Substitutions in a minibinder against histone chaperone ASF1B

Target, histone chaperone ASF1B: MAKVSVLNVAVLENPSPFHSPFRFEISFECSEALADDLEWKIIYVGSAESEEFDQILDSVLVGPVPAGRHMFVFQADAPNPSLIPETDAVGVTVVLITCTYHGQEFIRVGYYVNNEYLNPELRENPPMKPDFSQLQRNILASNPRVTRFHINWDNNMDRLEAIETQDPSLGCGLPLNCTPIKGLGLPGCIPGLLPENSMDCI

Starting minibinder, the first baseline: GIEEVKINEDTTNYFDKNSVFIVYKDGEGRKRASLFNSFEDMKEKLSEEEREIVIRALREYLAKRNPELLEEVLAVLQ

Structure prediction before any mutation:
Amino acid sequence: MAKVSVLNVAVLENPSPFHSPFRFEISFECSEALADDLEWKIIYVGSAESEEFDQILDSVLVGPVPAGRHMFVFQADAPNPSLIPETDAVGVTVVLITCTYHGQEFIRVGYYVNNEYLNPELRENPPMKPDFSQLQRNILASNPRVTRFHINWDNNMDRLEAIETQDPSLGCGLPLNCTPIKGLGLPGCIPGLLPENSMDCI
Amino acid sequence: GIEEVKINEDTTNYFDKNSVFIVYKDGEGRKRASLFNSFEDMKEKLSEEEREIVIRALREYLAKRNPELLEEVLAVLQ
Repeated sequence: MAKVSVLNVAVLENPSPFHSPFRFEISFECSEALADDLEWKIIYVGSAESEEFDQILDSVLVGPVPAGRHMFVFQADAPNPSLIPETDAVGVTVVLITCTYHGQEFIRVGYYVNNEYLNPELRENPPMKPDFSQLQRNILASNPRVTRFHINWDNNMDRLEAIETQDPSLGCGLPLNCTPIKGLGLPGCIPGLLPENSMDCI
Repeated sequence: GIEEVKINEDTTNYFDKNSVFIVYKDGEGRKRASLFNSFEDMKEKLSEEEREIVIRALREYLAKRNPELLEEVLAVLQ
């Protein structure tokens, strides 16, 4: 069974201006040659309150993948600021790196991202409309949250089982699993986990 | 066209020396990366036609960016 393990993710050129591209150096090991491509995505979470503000910044199809240890730099343009709610532009949000094989996501690496003004006057008296040209983006690279999912590597089937781990080699940071965290400025889980059962009493 | 060529010259992370990736857009406009374990791996995996295309693109991309790397890659691929 073909397996891919992420060995390391290095955050390059960080901190940076908000409009700078994201650059990640992704190192992974493949235990045997893969028949098909890996798809890597960078996803910017525009608001912790709703996935509707997630922006897929870029995706890349990596393949064919021989057995062994591999590294590549995954670069994506910064998110579109007009699609970010004004109340969520300054402060903490999340960037995600995901990888899928045959449409099945097997890894998700999340980082908290802090956007703040370098100018002390703007930090003290922030404008009502965010000035993205004056925001510094700082990815909290020492605290990645890594979620691994068990998938079927042999064919194109639905994902069999999610196996969540916290990986000390990539740090232990923010909860990126399925439990939503509302009102804390942290990213929530996938929306399909919202409490539909609470509607039964109405 | 090719958007990025990188050869991993650093072996401290236990990667194969001279691992290569090439980032490009395919005919459908999708971003792709091709990974090779070495320059020799590139030579083995690419057809003669593909190799000529890659060599031309490598000259255009690397000639000013990293001429020493270009020379090294061409010594293997040609």

All structures and binding outcomes here are computed predictions, not laboratory measurements.

Is the E4L/F15I/N37K design predicted to bind worse than the baseline? Yes, far worse, and it cannot be placed reliably on the target. Binder Phe15 lies against target Arg69, His70 and Met71, while binder Asn37 only grazes the target and Glu4 makes no lasting contact. The smaller isoleucine may cover that patch poorly, though any of the three could contribute.

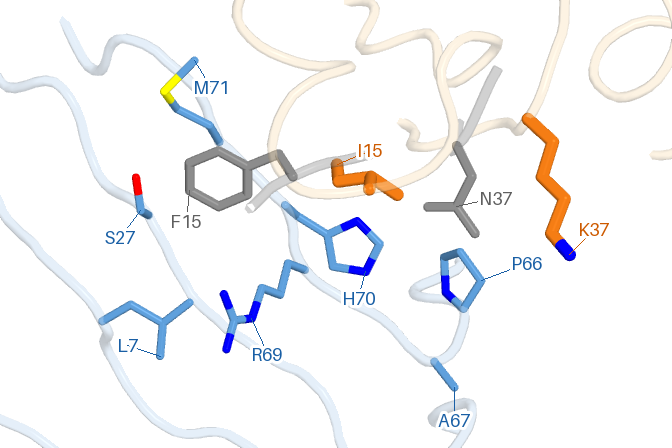
F15I and N37K near target Arg69, His70 and Met71, with old side chains gray, new ones orange and target residues blue. Dashes in these pictures mark polar contacts in a single prediction; the text goes by what most predictions agree on, which may be fewer bonds.

Before ordering F21W/K31R/R32K, should we expect it to hurt binding? No, it is predicted to be essentially neutral, so the baseline stays. Binder Arg31 and Lys32 remain positive and keep the salt bridges to target Asp58 and Asp37, although a hydrogen bond to target Gln75 disappears. Binder Trp21 extends its contact from target Phe72 to Met71 and Val73. The binder also shifts and reaches target Gly192 and Leu193, without net benefit.

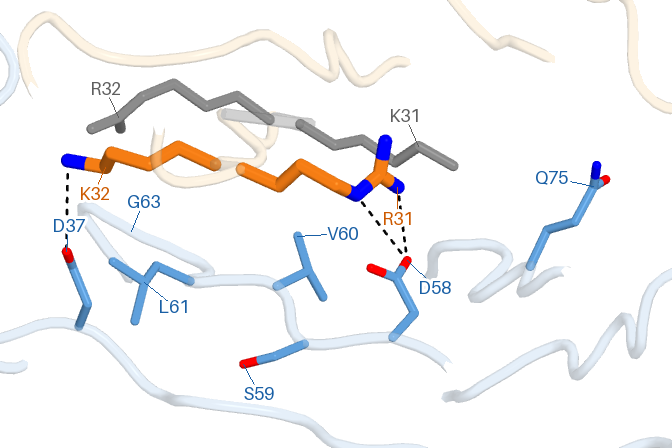
K31R and R32K near target Asp58 and Asp37, with the old binder laid onto the new pose.

Does N13Y/R32V/L35Y improve predicted binding, or is it a liability? It is a liability: the design fares worse and has no dependable pose. Binder Asn13 has no stable contact to lose, but valine cannot replace Arg32's salt bridge to target Asp37. Tyrosine may also be too bulky where binder Leu35 meets target Phe28, Val62 and His70.

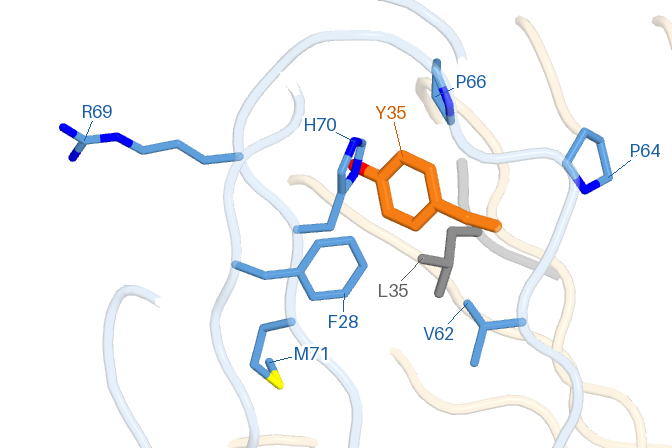
L35Y near target Phe28, Val62 and His70.

Will K6M/F21Y/R30K bind worse in the prediction? No, better, and it becomes the baseline. Binder Tyr21 keeps an aromatic ring against target Phe72, adds contact with Met71 and hydrogen-bonds to the backbone of Val73. Binder Met6 merely brushes target Val73, and Lys30 touches target Leu61 more lightly than arginine did. The new hydrogen bond is a plausible source of the gain, though it is not tested alone. Elsewhere, binder Tyr14 gains contact with target Leu7.

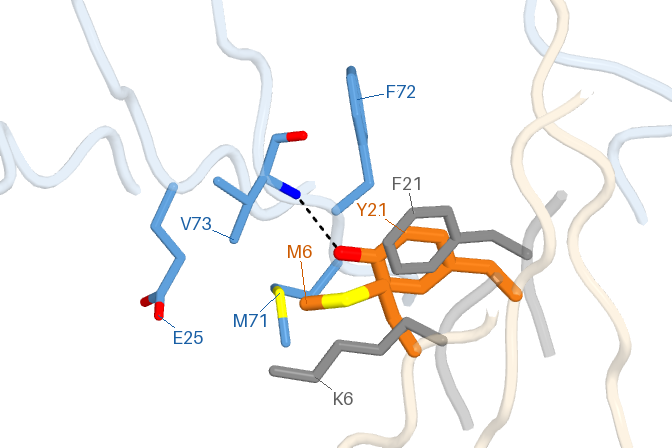
F21Y and K6M near target Met71, Phe72 and Val73.

Would Y14H/K31E/R32T be expected to harm binding? Yes, predicted binding suffers greatly, and no convincing complex emerges. Glutamate reverses the charge of binder Lys31, which pairs with target Asp58, and threonine removes the charge that pairs with target Asp37. Giving up both salt bridges is a likely cause, although histidine may also disturb binder Tyr14's contact with target Leu7.

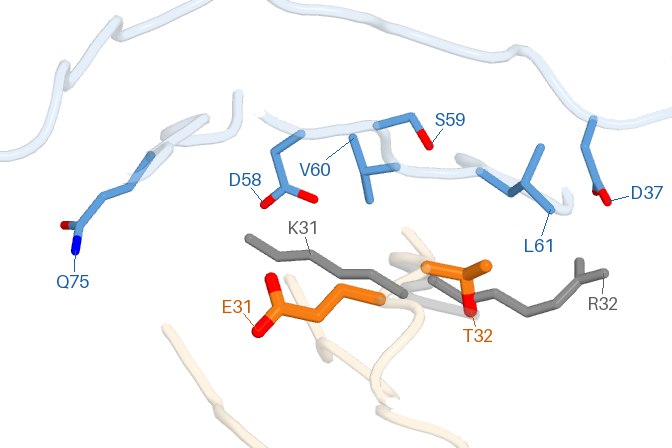
K31E and R32T near target Asp58 and Asp37, with the variant laid onto the baseline's pose.

Is K31R/R32L/L35M a help or a hindrance? It is a large predicted hindrance, leaving the binder's position uncertain. Arginine at binder position 31 was tolerated earlier, which points toward the other substitutions. Leu32 offers no charge to target Asp37, and the more flexible Met35 may fit target Val62 and His70 less snugly than leucine.

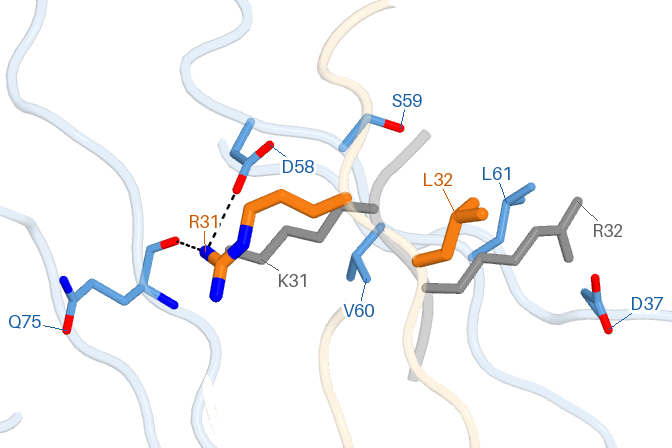
K31R and R32L near target Asp58, Leu61 and Asp37.

Is M6L/N8F/K45V going to lower predicted binding? Yes, sharply, with no trustworthy pose. Binder Asn8 rests on target Met71, while Met6 and Lys45 only skim target Val73 and Pro64, respectively. Phenylalanine could crowd Met71, but these modest contacts do not readily explain so large a drop.

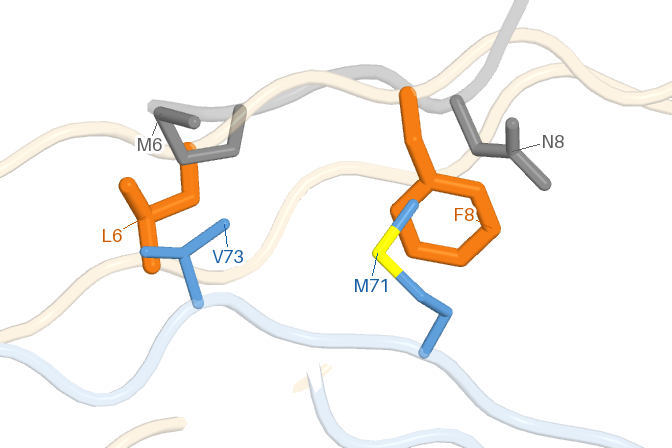
N8F and M6L near target Met71 and Val73.

If we order N8Y/Y21M/K30Y, should we expect binding to suffer? Yes, the prediction is far worse, and the binder finds no clear placement. Methionine lacks both the ring that binder Tyr21 sets against target Phe72 and the hydroxyl suited to bonding with the Val73 backbone. The tyrosines at binder positions 8 and 30 also add bulk beside target Met71 and Leu61, so the cause remains unresolved.

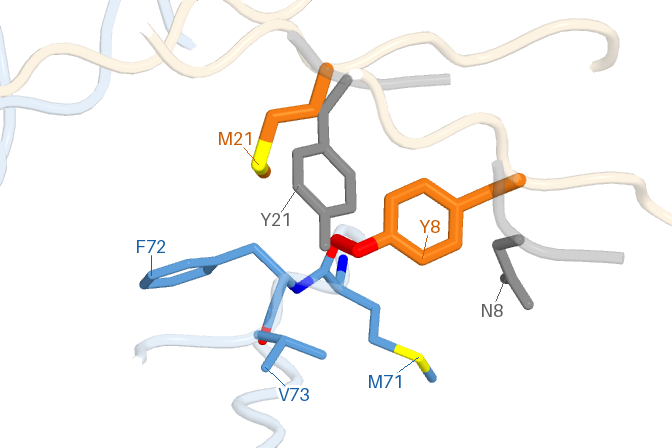
Y21M and N8Y near target Met71, Phe72 and Val73.

Does M6K/A33L/S34A strengthen or weaken modelled binding? It strengthens it greatly and becomes the baseline. Binder Leu33 retains alanine's backbone hydrogen bonds to target Leu61 and Gly63, and its longer side chain rests on Val62 and Phe72. Covering this hydrophobic patch probably helps, although the three substitutions are not separated. Binder Ala34, like serine, hardly contacts target Gly63, and the restored Lys6 has no lasting contact.

Other contacts rearrange too. Binder Glu4 gains a salt bridge to target Arg23, and Leu35 reaches target Val65 and Pro66. Binder Asn8, Tyr14 and Phe15 stop packing against target Met71, Leu7 and Arg69, respectively.

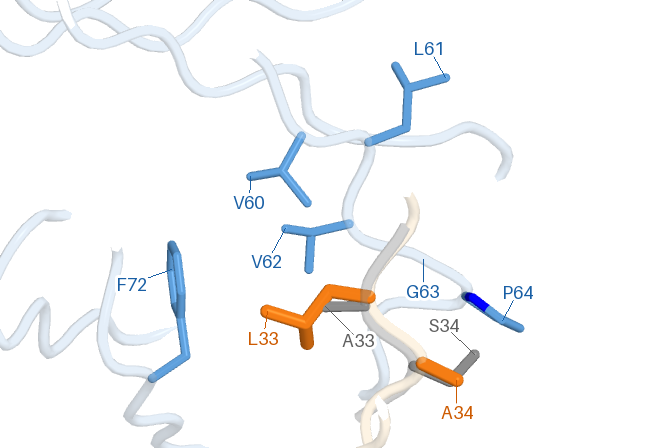
A33L and S34A near target Val62, Gly63 and Phe72.

Is the K30R/E49K/A57K design expected to bind worse? Yes, far worse. Binder Arg30 lies on target Leu61 just as lysine does, and helical positions 49 and 57 make no stable target contact before or after. Binder Glu4 loses its bridge to target Arg23, while Phe15 regains target Arg69, His70 and Met71. The contacts leave the size of the decline unexplained.

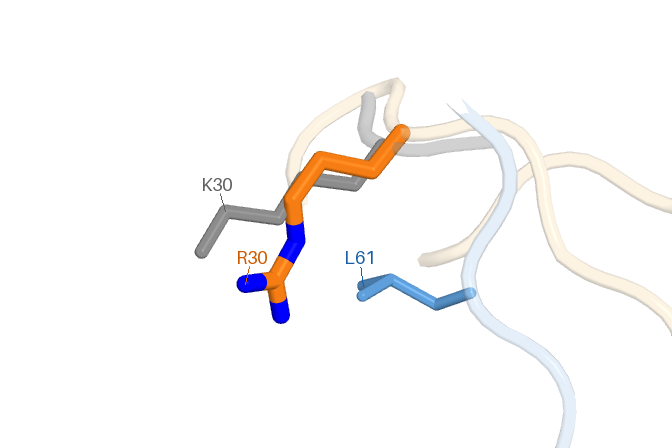
K30R beside target Leu61.

Before K30R/M42F/E49K goes on an order sheet, is it predicted to hurt binding? No, it is about neutral, and the baseline stands. Binder Arg30 again contacts target Leu61, positions 42 and 49 stay out of the interface, and Ile2 picks up target Met71. The bridge from binder Glu4 to target Arg23 is lost here too, so it appears dispensable. The previous drop may therefore involve A57K, unless M42F compensates for the shared substitutions.

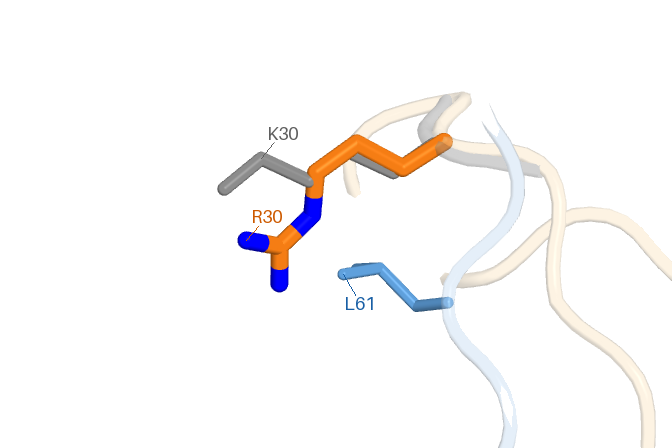
K30R next to target Leu61.

Is I2Y/R32Y/L33E an asset or a liability in the prediction? It is a severe liability, with no reliable docking. Glutamate introduces a charge where binder Leu33 covers target Val62 and Phe72, and burying a charge against nonpolar groups is generally costly. Binder Tyr32 cannot form the salt bridge to target Asp37, and Tyr2 adds bulk where isoleucine meets target Val73.

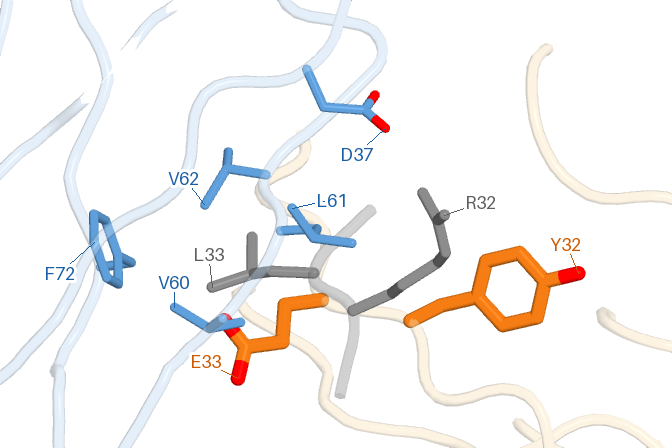
L33E and R32Y near target Val62, Phe72 and Asp37, with the variant laid onto the baseline's pose.

Will E4D/Y21L/R32Y be a poorer binder by prediction? Yes, much poorer, and its pose is unresolved. Binder Asp4 has less reach toward target Arg23 than glutamate, but that bridge already looks optional. Likelier causes are the removal of binder Tyr21's ring and hydroxyl beside target Phe72 and Val73, and of Arg32's charge beside target Asp37.

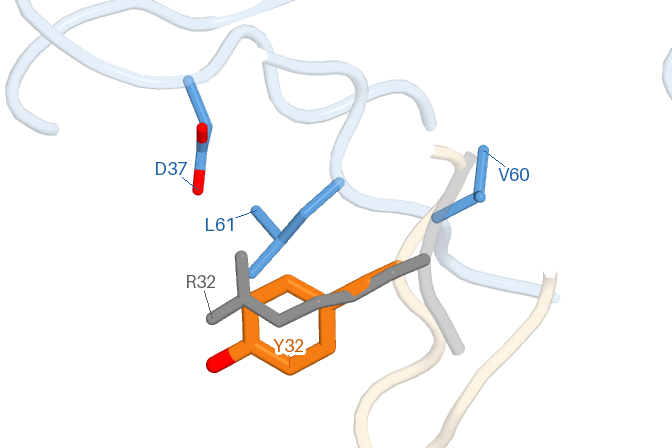
R32Y near target Asp37, Val60 and Leu61.

Should we expect S19R/R32Q/L35D to damage binding? Yes, the predicted loss is large, and no credible arrangement appears. Binder Gln32 is polar but uncharged, so it cannot form a salt bridge with target Asp37. Aspartate brings a charge to the largely nonpolar surface of target Val62, Val65, Pro66 and His70 that binder Leu35 covers. Arginine also adds bulk where binder Ser19 just reaches target Met71.

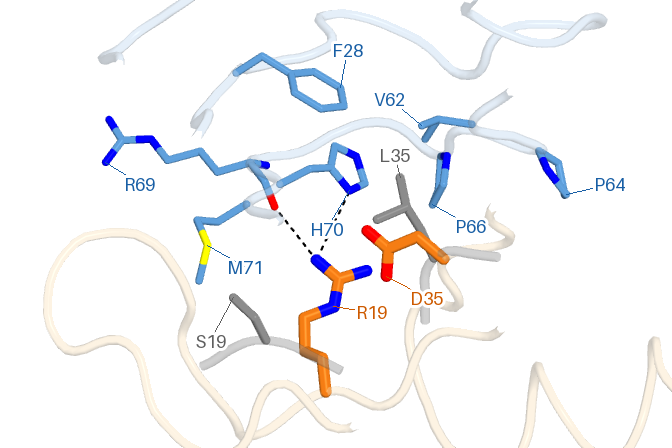
L35D and S19R near target Val62, Pro66, His70 and Met71.

Does Y21F/K31R/L35R improve computed binding, or set it back? It sets it far back, leaving no well-defined complex. Phenylalanine gives up binder Tyr21's hydrogen bond to target Val73, but both Phe21 and Arg31 have appeared in well-placed designs. Suspicion therefore falls mainly on binder Arg35, a long, charged side chain where leucine fits against target Val62, Val65 and Pro66.

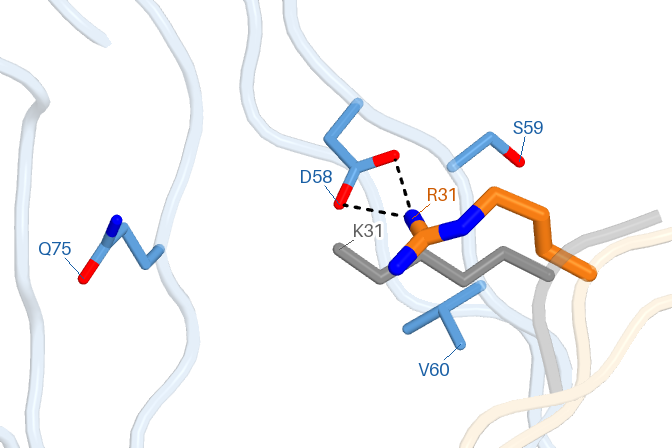
K31R near target Asp58, Val60 and Gln75.

The best design carries F21Y/R30K/A33L/S34A relative to the start. It is predicted to bind far better, with a confidently modelled interface.

Its sequence is: GIEEVKINEDTTNYFDKNSVYIVYKDGEGKKRLALFNSFEDMKEKLSEEEREIVIRALREYLAKRNPELLEEVLAVLQ

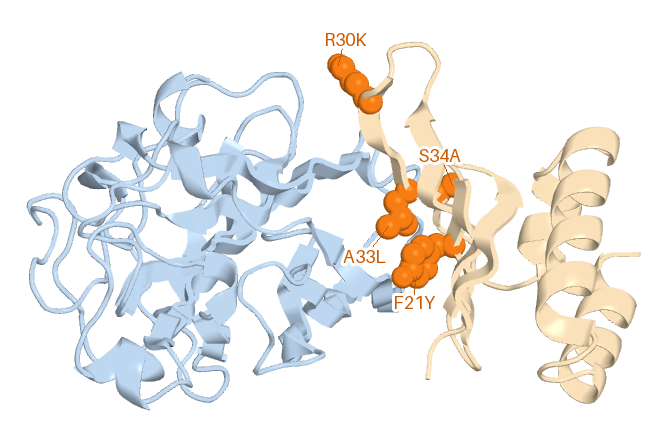
The final complex, with the target pale blue, the binder pale orange and side chains that differ from the start as orange spheres.

Against ASF1B, the predictions favor a binder strand whose residues 31 and 33 form backbone hydrogen bonds with target Leu61 and Gly63. Binder positions 31 and 32 suit positive side chains facing target Asp58 and Asp37. Positions 33 and 35 suit leucines covering target Val62, Phe72, Val65, Pro66 and His70. On a neighboring strand, position 21 favors an aromatic ring against target Phe72, with tyrosine adding a hydrogen bond to the Val73 backbone. Position 30 can meet target Leu61 with either lysine or arginine.

The predictions argue against removing the positive charge at binder position 32, reversing it at 31, charging 33, replacing Leu35 or losing the ring at 21. Because substitutions always came in groups, the warnings for positions 32 and 35, which recur across the most designs, are the best supported.